The target was a HIT family protein from Bacillales.

Target sequence: MQESQCLGCQLANKELETHTVYENDFVTCILDIAPLNEGRMLILPKQHYHDVDDLDEITANEIIKASAMLARVLKAEFHPDGITVIQNGGKFNDLTHYHVHVFPRYDFDGFAWVEPLDIVNAKGRLDNLERS

Starting minibinder sequence: MSRRRRRRMRRARRRPRLAEAREMLRALMESDDESEEKVELIEEVQALILKLLIEDVIDEEEEAQ

In silico complex, binder last:
Amino acid sequence: MQESQCLGCQLANKELETHTVYENDFVTCILDIAPLNEGRMLILPKQHYHDVDDLDEITANEIIKASAMLARVLKAEFHPDGITVIQNGGKFNDLTHYHVHVFPRYDFDGFAWVEPLDIVNAKGRLDNLERS
Amino acid sequence: MSRRRRRRMRRARRRPRLAEAREMLRALMESDDESEEKVELIEEVQALILKLLIEDVIDEEEEAQ
Repeated sequence: MQESQCLGCQLANKELETHTVYENDFVTCILDIAPLNEGRMLILPKQHYHDVDDLDEITANEIIKASAMLARVLKAEFHPDGITVIQNGGKFNDLTHYHVHVFPRYDFDGFAWVEPLDIVNAKGRLDNLERS
Repeated sequence: MSRRRRRRMRRARRRPRLAEAREMLRALMESDDESEEKVELIEEVQALILKLLIEDVIDEEEEAQ
């Protein structure tokens, strides 16, 4: 794997300047850099993984433990309506290196899951499959 | 010398640092300065606040075990 050219590896292993808030042997947690983006944080495994199904058991456990710890801290600091823990895979992962976002949510923040345009088609396709 | 005593010392040392960091953040957010230096300082202070709070959570979890 090309670790030395991966920006995610460089961030996770402090080869670039970051606002690191927690670190252990397996993960690095950093504050995401954006003005007025309160409390949006990243969890980066130190090893180069691409997607959720690449994680070994120990690293996966450490990522979940870190997400729980960060959620507790964000609740105490920002008193949000909830916490979102999310990862993008495949072509939607701009960093290529596996990472998890953790951030506070509010009723008014406008973040949402957008349903695919094909939801009506999915119903119709199911109905066709059930016929005869 | 006990783990409980060391935890108390860490927590006691963190409280004034956290309070000062929160005051710094408030002052920075109220400043009319729009410089890149202000933005970087805000990010550093926010990271320090979060780091100190994470240490509190870790200490609390150790006490519960």

All structures and outcomes described here were predicted computationally, and none has been tested by experiment.

The first step made two changes in the binder's second helix, Glu43Ile and Ile54Ala, and the design ranked far better than the start. Glu43 had rested against the target's His19 and Ile33. Isoleucine kept both neighbours and reached Leu36, plausibly suiting this greasy patch better than a charged group. Ile54 had pressed into the target's Val21, Tyr22, Met69, Leu70 and Val73, whereas alanine only grazed that surface. The binder's Gln46 also gained contact with target Leu31 and a hydrogen bond to Glu77, suggesting that the helix had settled differently. Both changes were carried forward as the baseline.

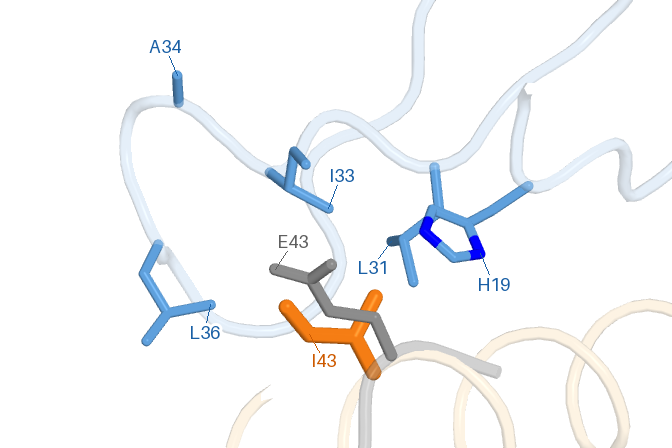
Glu43Ile is shown near the target's His19, Ile33 and Leu36, with the old side chain in gray, the new one in orange and target residues in blue. Only one of the repeated predictions is pictured each time, with dashes for its possible hydrogen bonds; a bond that most other predictions lack is treated as absent in the text.

Leu50Ala with Ile58Thr ranked far worse than the baseline. Leu50 had sat among the target's Val21, Leu31, Val73 and Glu77, between strand and helix, while Ile58 had leaned on target Tyr22. With both shortened, the binder could no longer be placed reliably. Lost hydrophobic burial was a likely cause, though either position could have contributed.

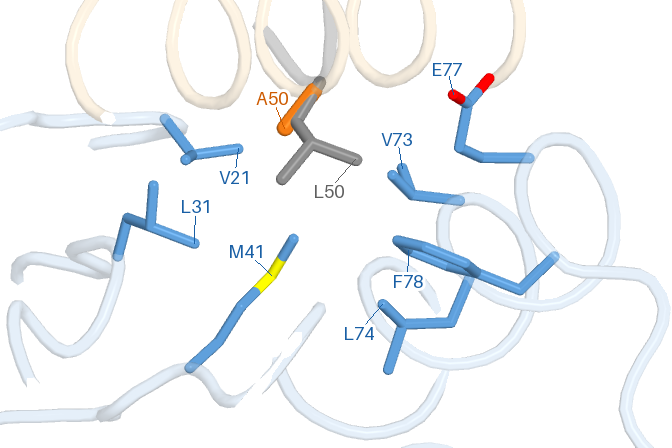
Leu50Ala is shown among the target's Val21, Leu31, Val73 and Glu77.

The next step, Glu44Ala and Leu53Tyr, was expected to reduce affinity sharply. Position 44 only brushed the target's His19 before and after. Tyrosine kept the leucine's contacts with target Val73 and Glu77 and added Ala76. The contacts did not explain the drop, although a rigid ring may have fitted poorly against the target's helix.

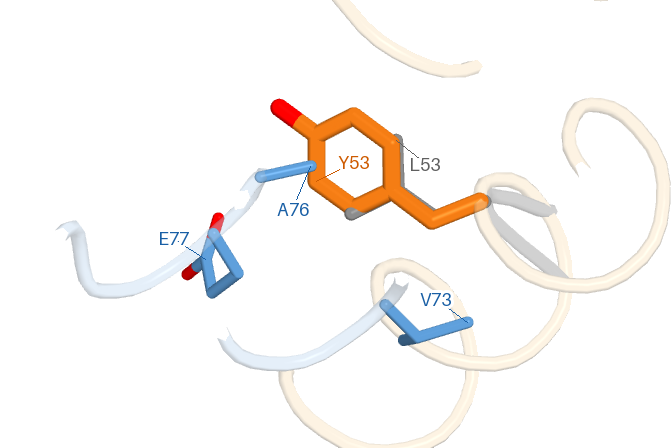
Leu53Tyr is shown beside the target's Val73, Ala76 and Glu77.

Combining Gln46Lys with Leu53Trp gave a design that ranked worse. Tryptophan lay against the target's Val73, Ala76 and Glu77 and donated a hydrogen bond to Glu77. Lysine, however, lost the glutamine's hydrogen bond to that residue and hardly reached target Leu31. A positive charge near a glutamate had not ensured a salt bridge, and either this loss or the bulky ring could have been costly.

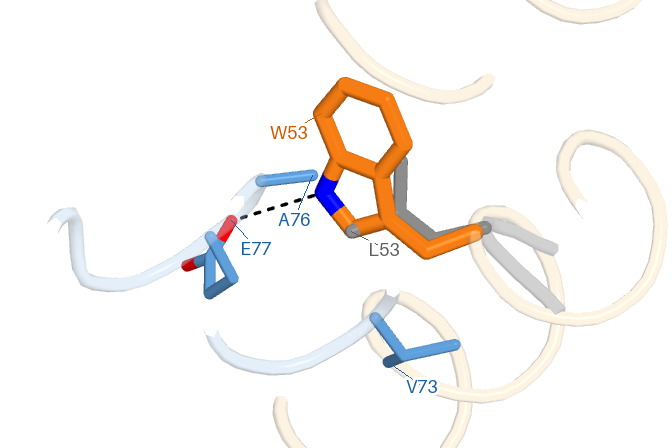
Leu53Trp is shown with the target's Val73, Ala76 and Glu77.

Lys51Asp and Leu53Ala together ranked far worse, leaving no dependable model of the complex. Lys51 had lain against the target's Val21, a contact that lysine's long carbon chain can supply and the short, charged aspartate poorly imitates. Alanine at position 53 would likewise have offered little to target Val73 and Glu77.

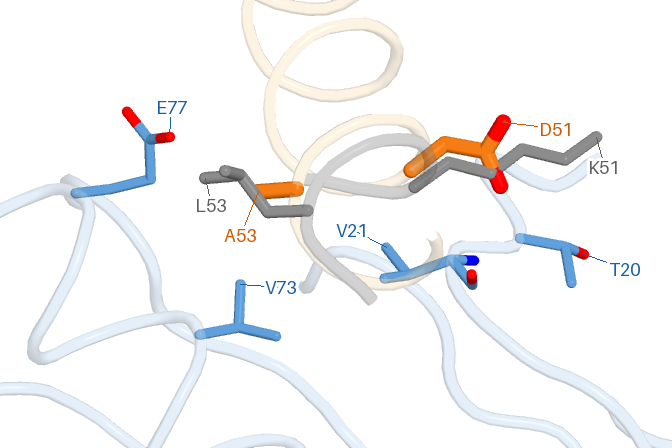
Lys51Asp and Leu53Ala are shown near the target's Thr20, Val21, Val73 and Glu77.

For Leu53His paired with Ala54Ile, the prediction was a large reduction in affinity. Histidine touched the target's Val73, Ala76 and Glu77 and hydrogen bonded to Glu77, while isoleucine regained contact with Val21, Tyr22, Met69 and Val73. Farther back along the binder's helix, Gln46 lost target Leu31 and Glu77, and Ala47 lost His19. Local gains may therefore have come at the expense of the whole helix's fit.

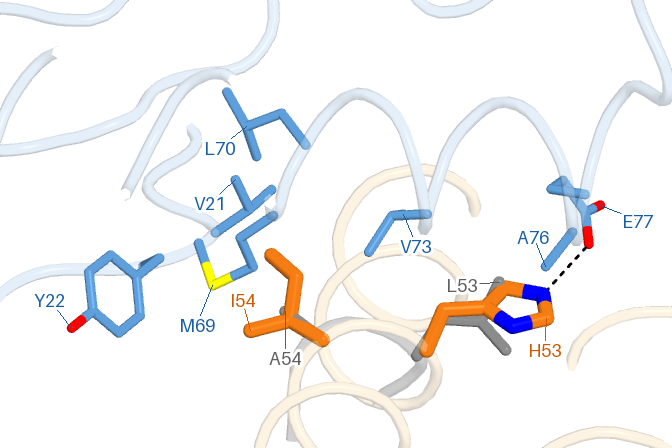
Leu53His and Ala54Ile are shown with the target's Val21, Tyr22, Met69, Val73 and Glu77.

Ala47Val and Glu61Met left the ranking about the same, so the baseline was retained. Valine met the target's His19 just as alanine had. Methionine gave up the glutamate's salt bridge with target Arg72 and lay against Met69 instead. A hydrophobic contact may have compensated for the lost charge pair.

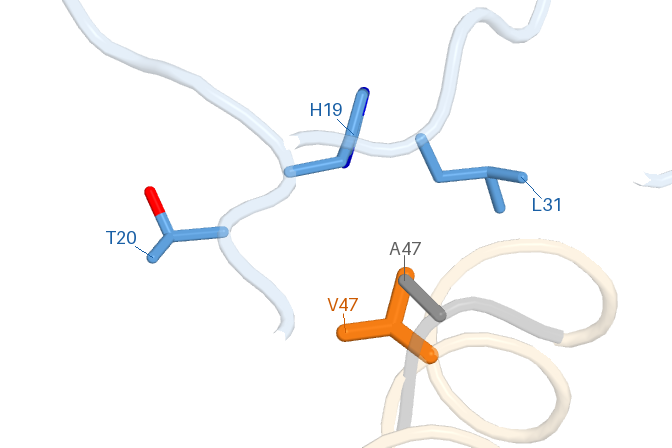
Ala47Val is shown near the target's His19, Thr20 and Leu31.

A step combining Met9Arg and Val57Glu ranked worse. Position 9, in the binder's first helix, made no lasting contact with the target in either form. Val57 had covered the target's Met69, Arg72 and Val73. Glutamate formed a salt bridge with Arg72 but lost Val73, and the binder's Glu61 no longer lay as closely against Arg72. The new charge pair was perhaps a poor trade for nonpolar cover when another glutamate already served that arginine.

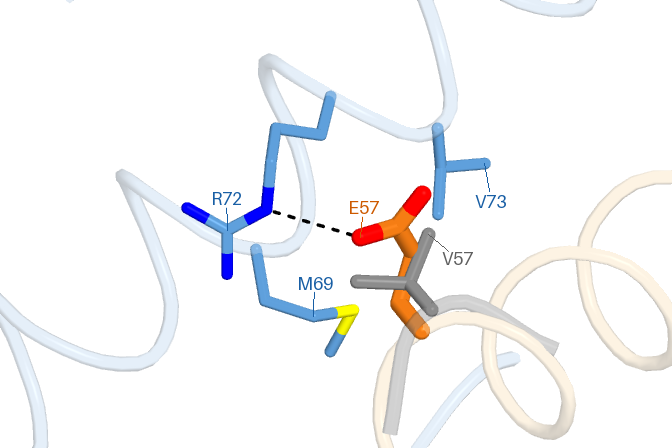
Val57Glu is shown facing the target's Met69, Arg72 and Val73.

Glu40Arg with Ala47Met was expected to reduce affinity greatly. Neither residue at position 40 engaged the target consistently. Methionine extended beyond the alanine's partner, target His19, to Thr20, Val21 and Leu31, while the binder's Leu50 lost target Val73 and picked up Met41. Since valine had seemed acceptable at position 47, the longer side chain may have nudged the helix out of place, though the charge reversal could also have mattered.

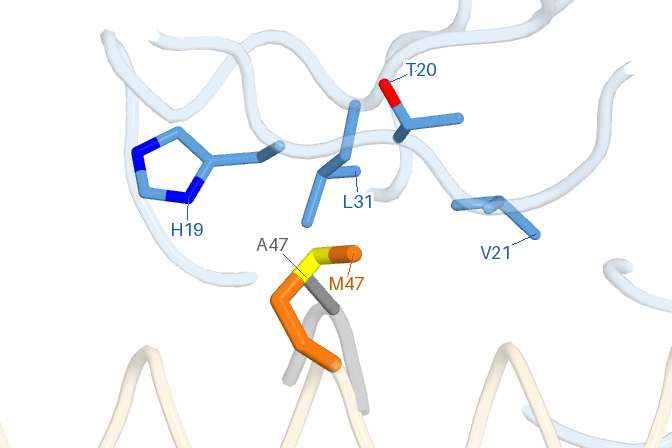
Ala47Met is shown against the target's His19, Thr20, Val21 and Leu31.

With Ile43Ala and Ala54Ile, the design ranked worse than the baseline. Alanine at position 43 kept the target's His19 and Ile33 but fell short of Leu36. Ile54 recovered all its original neighbours, yet the binder's Gln46 again lost target Leu31 and Glu77, and Ala47 lost His19. The same losses had accompanied Ile54 alongside His53, suggesting that isoleucine here altered the seating of the helix.

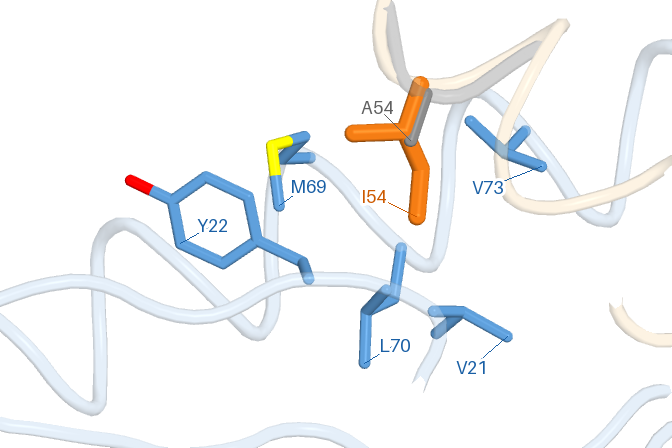
Ala54Ile is shown among the target's Val21, Tyr22, Met69, Leu70 and Val73.

Little difference in affinity was expected from Val39Ile and Lys51Arg, and neither was kept. Val39 had only skimmed the target's Leu36, and isoleucine found no regular partner. Arginine preserved the lysine's contact with target Val21 and added a hydrogen bond to the backbone of Thr20. Either long, basic side chain seemed able to serve at position 51.

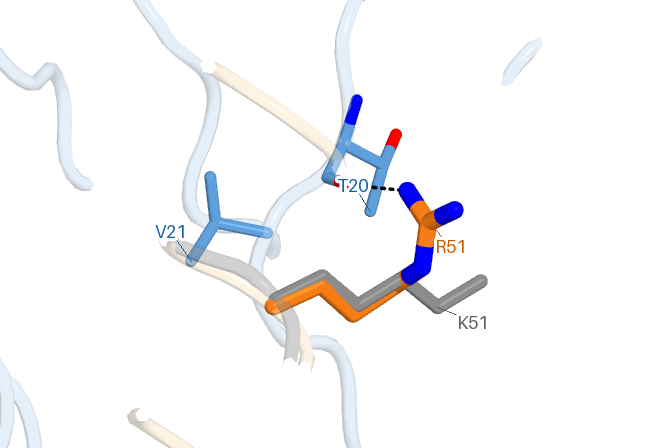
Lys51Arg is shown beside the target's Thr20 and Val21.

Met9Ala and Arg22Gln, both in the binder's first helix, were expected to reduce affinity. Position 9 remained uninvolved with the target. Arg22 had formed a salt bridge with the target's Glu77, which glutamine replaced with a neutral hydrogen bond. The binder's Gln46 also lost its bond to Glu77, and Leu50 lost target Leu31. The charge pair may have helped steady the interface, although Met9 had been replaced in both steps that touched it with a worse result, so it could not be dismissed.

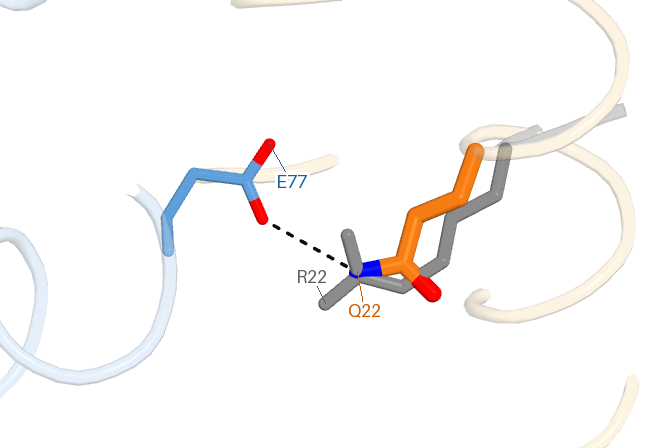
Arg22Gln is shown with the target's Glu77.

The pairing of Val39Glu and Leu53Arg ranked roughly level with the baseline, which stayed in place. Glu39 had no consistent target partner. Arg53 gave up target Val73 but lay along Ala76, hydrogen bonded to its backbone and formed a salt bridge with Glu77. These gains may have balanced the loss of Gln46's contacts and of Leu50's contact with target Val73. Unlike the rings tried here, arginine offered a flexible chain and a full positive charge.

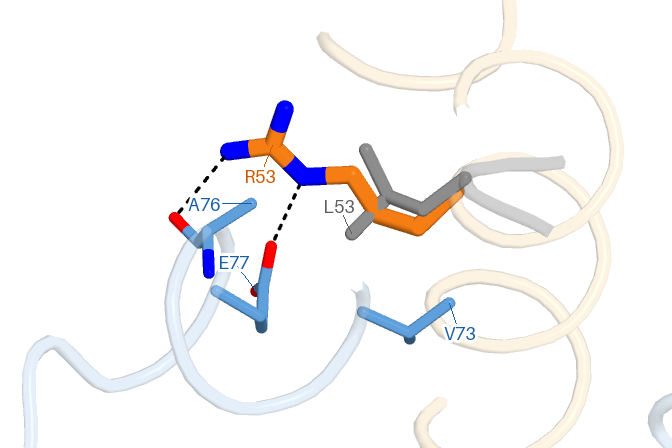
Leu53Arg is shown near the target's Val73, Ala76 and Glu77.

Glu20Ala and Met29Lys, another pair in the binder's first helix, ranked better. Neither original residue had held a contact with the target, and Ala20 made none either. Lys29, however, formed a salt bridge with Glu38 in a target loop. This added attachment was the most visible explanation, although alanine might also have helped by favouring the helix or removing a negative charge. Both changes joined the baseline.

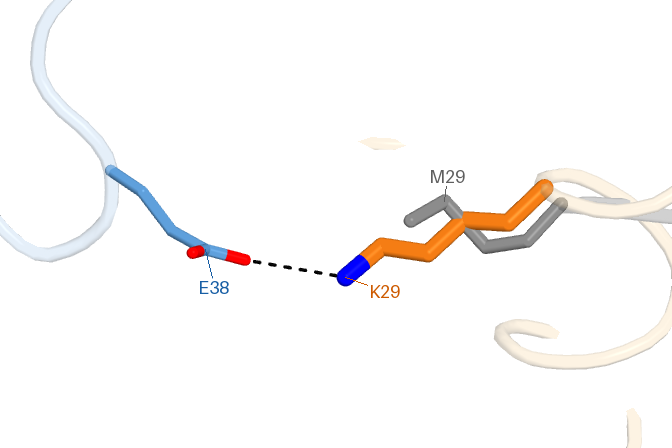
Met29Lys is shown with the target's Glu38.

Against this updated baseline, Leu50Asp with Val57Trp ranked far worse. No trustworthy bound arrangement emerged. Aspartate would have put a negative charge where leucine had nestled among the target's Val21, Leu31 and Val73, close to the already negative Glu77. Tryptophan would have needed much more room than valine against target Met69, Arg72 and Val73.

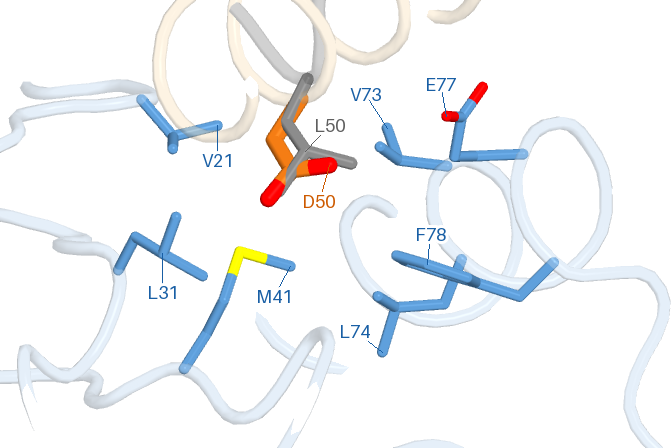
Leu50Asp, overlaid on the earlier design's pose, is shown among the target's Val21, Leu31, Val73 and Glu77.

Arg4Lys and Val39Arg brought no clear shift in ranking and were not adopted. Neither binder position maintained a target contact before or after. The first change conserved a positive charge, and the second added one that found no partner, consistent with the neutral result.

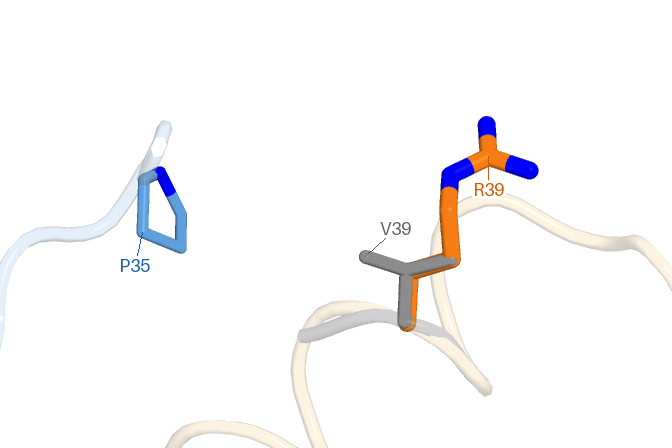
Val39Arg is shown with the target's Pro35.

A steep fall in affinity was predicted for Ile43Met with Leu50Arg. The binder's position on the target became uncertain. Ile43 had rested on the target's His19 and Ile33, and methionine was at least still nonpolar. Arginine was the more drastic change, bringing a long, charged side chain to Leu50's largely hydrophobic site. Every replacement of Leu50 had now coincided with an unreliable complex, though always alongside another change.

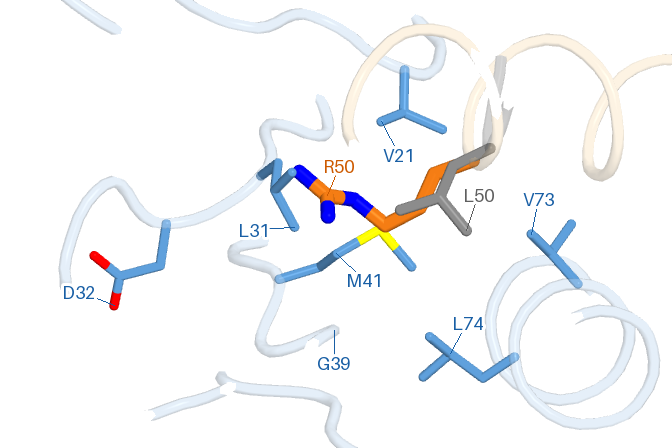
Leu50Arg, overlaid on the earlier design's pose, is shown near the target's Val21, Leu31, Met41 and Val73.

Val39Trp and Ala54Met ranked about the same as the baseline and were not retained. Even tryptophan found no lasting partner from position 39. Methionine reached the target's Tyr22, Met69, Leu70 and Val73, which alanine had at most grazed, while the binder's Val57 lost target Val73. Size alone thus seemed not to be the difficulty at position 54, where a flexible chain may have fitted more easily than branched isoleucine.

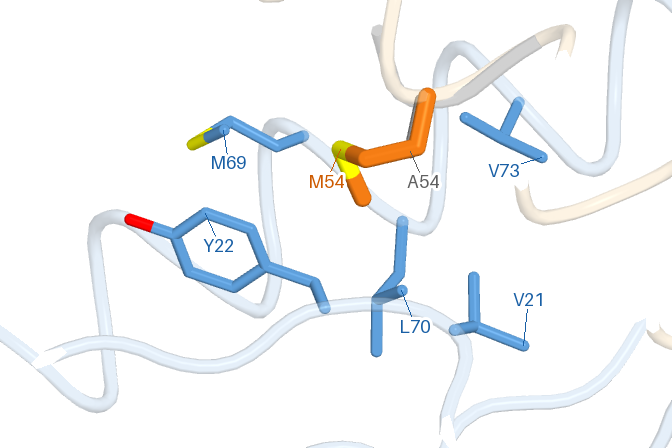
Ala54Met is shown among the target's Val21, Tyr22, Met69, Leu70 and Val73.

The best design overall carried Glu20Ala, Met29Lys, Glu43Ile and Ile54Ala. It ranked far better than the start, and its interface was predicted with confidence.

Final minibinder sequence: MSRRRRRRMRRARRRPRLAAAREMLRALKESDDESEEKVELIIEVQALILKLLAEDVIDEEEEAQ

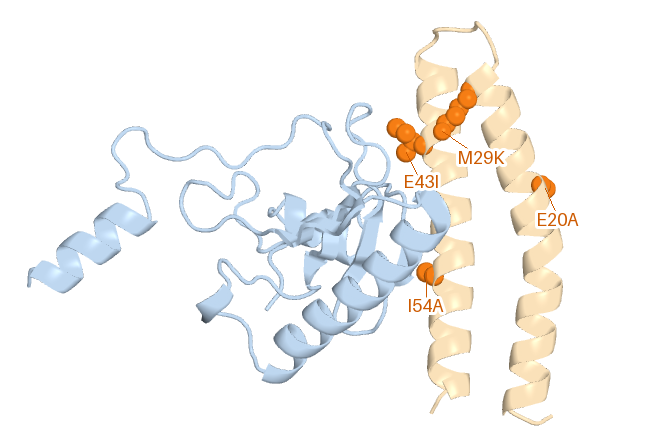
The whole final complex is shown with the target in pale blue, the binder in pale orange and side chains that differ from the start as orange spheres.

For this target, the predictions favoured a helix presenting moderately sized nonpolar side chains, with Leu50 at the centre against the target's Val21, Leu31 and Val73. On one side, binder Ile43 covered target His19 and Ile33, and position 47 suited alanine or valine. On the other, binder Val57 covered target Met69, Arg72 and Val73, and Ile58 met Tyr22. Position 54 suited alanine or methionine, position 53 leucine or arginine, and position 51 lysine or arginine.

Around this core, the predictions favoured complementary polar groups: binder Arg22 and Gln46 for the target's Glu77, and binder Lys29 for target Glu38. The binder's Glu61 paired with target Arg72 but appeared replaceable by methionine, while position 39 accepted varied chemistry.

Bearing in mind that the changes came in pairs, the predictions argued against shrinking or charging position 50, rings or alanine at 53, isoleucine at 54, methionine at 47, aspartate at 51, and glutamate or tryptophan at 57. Extra contacts often came without a better ranking, particularly when the rest of the helix lost some of its own.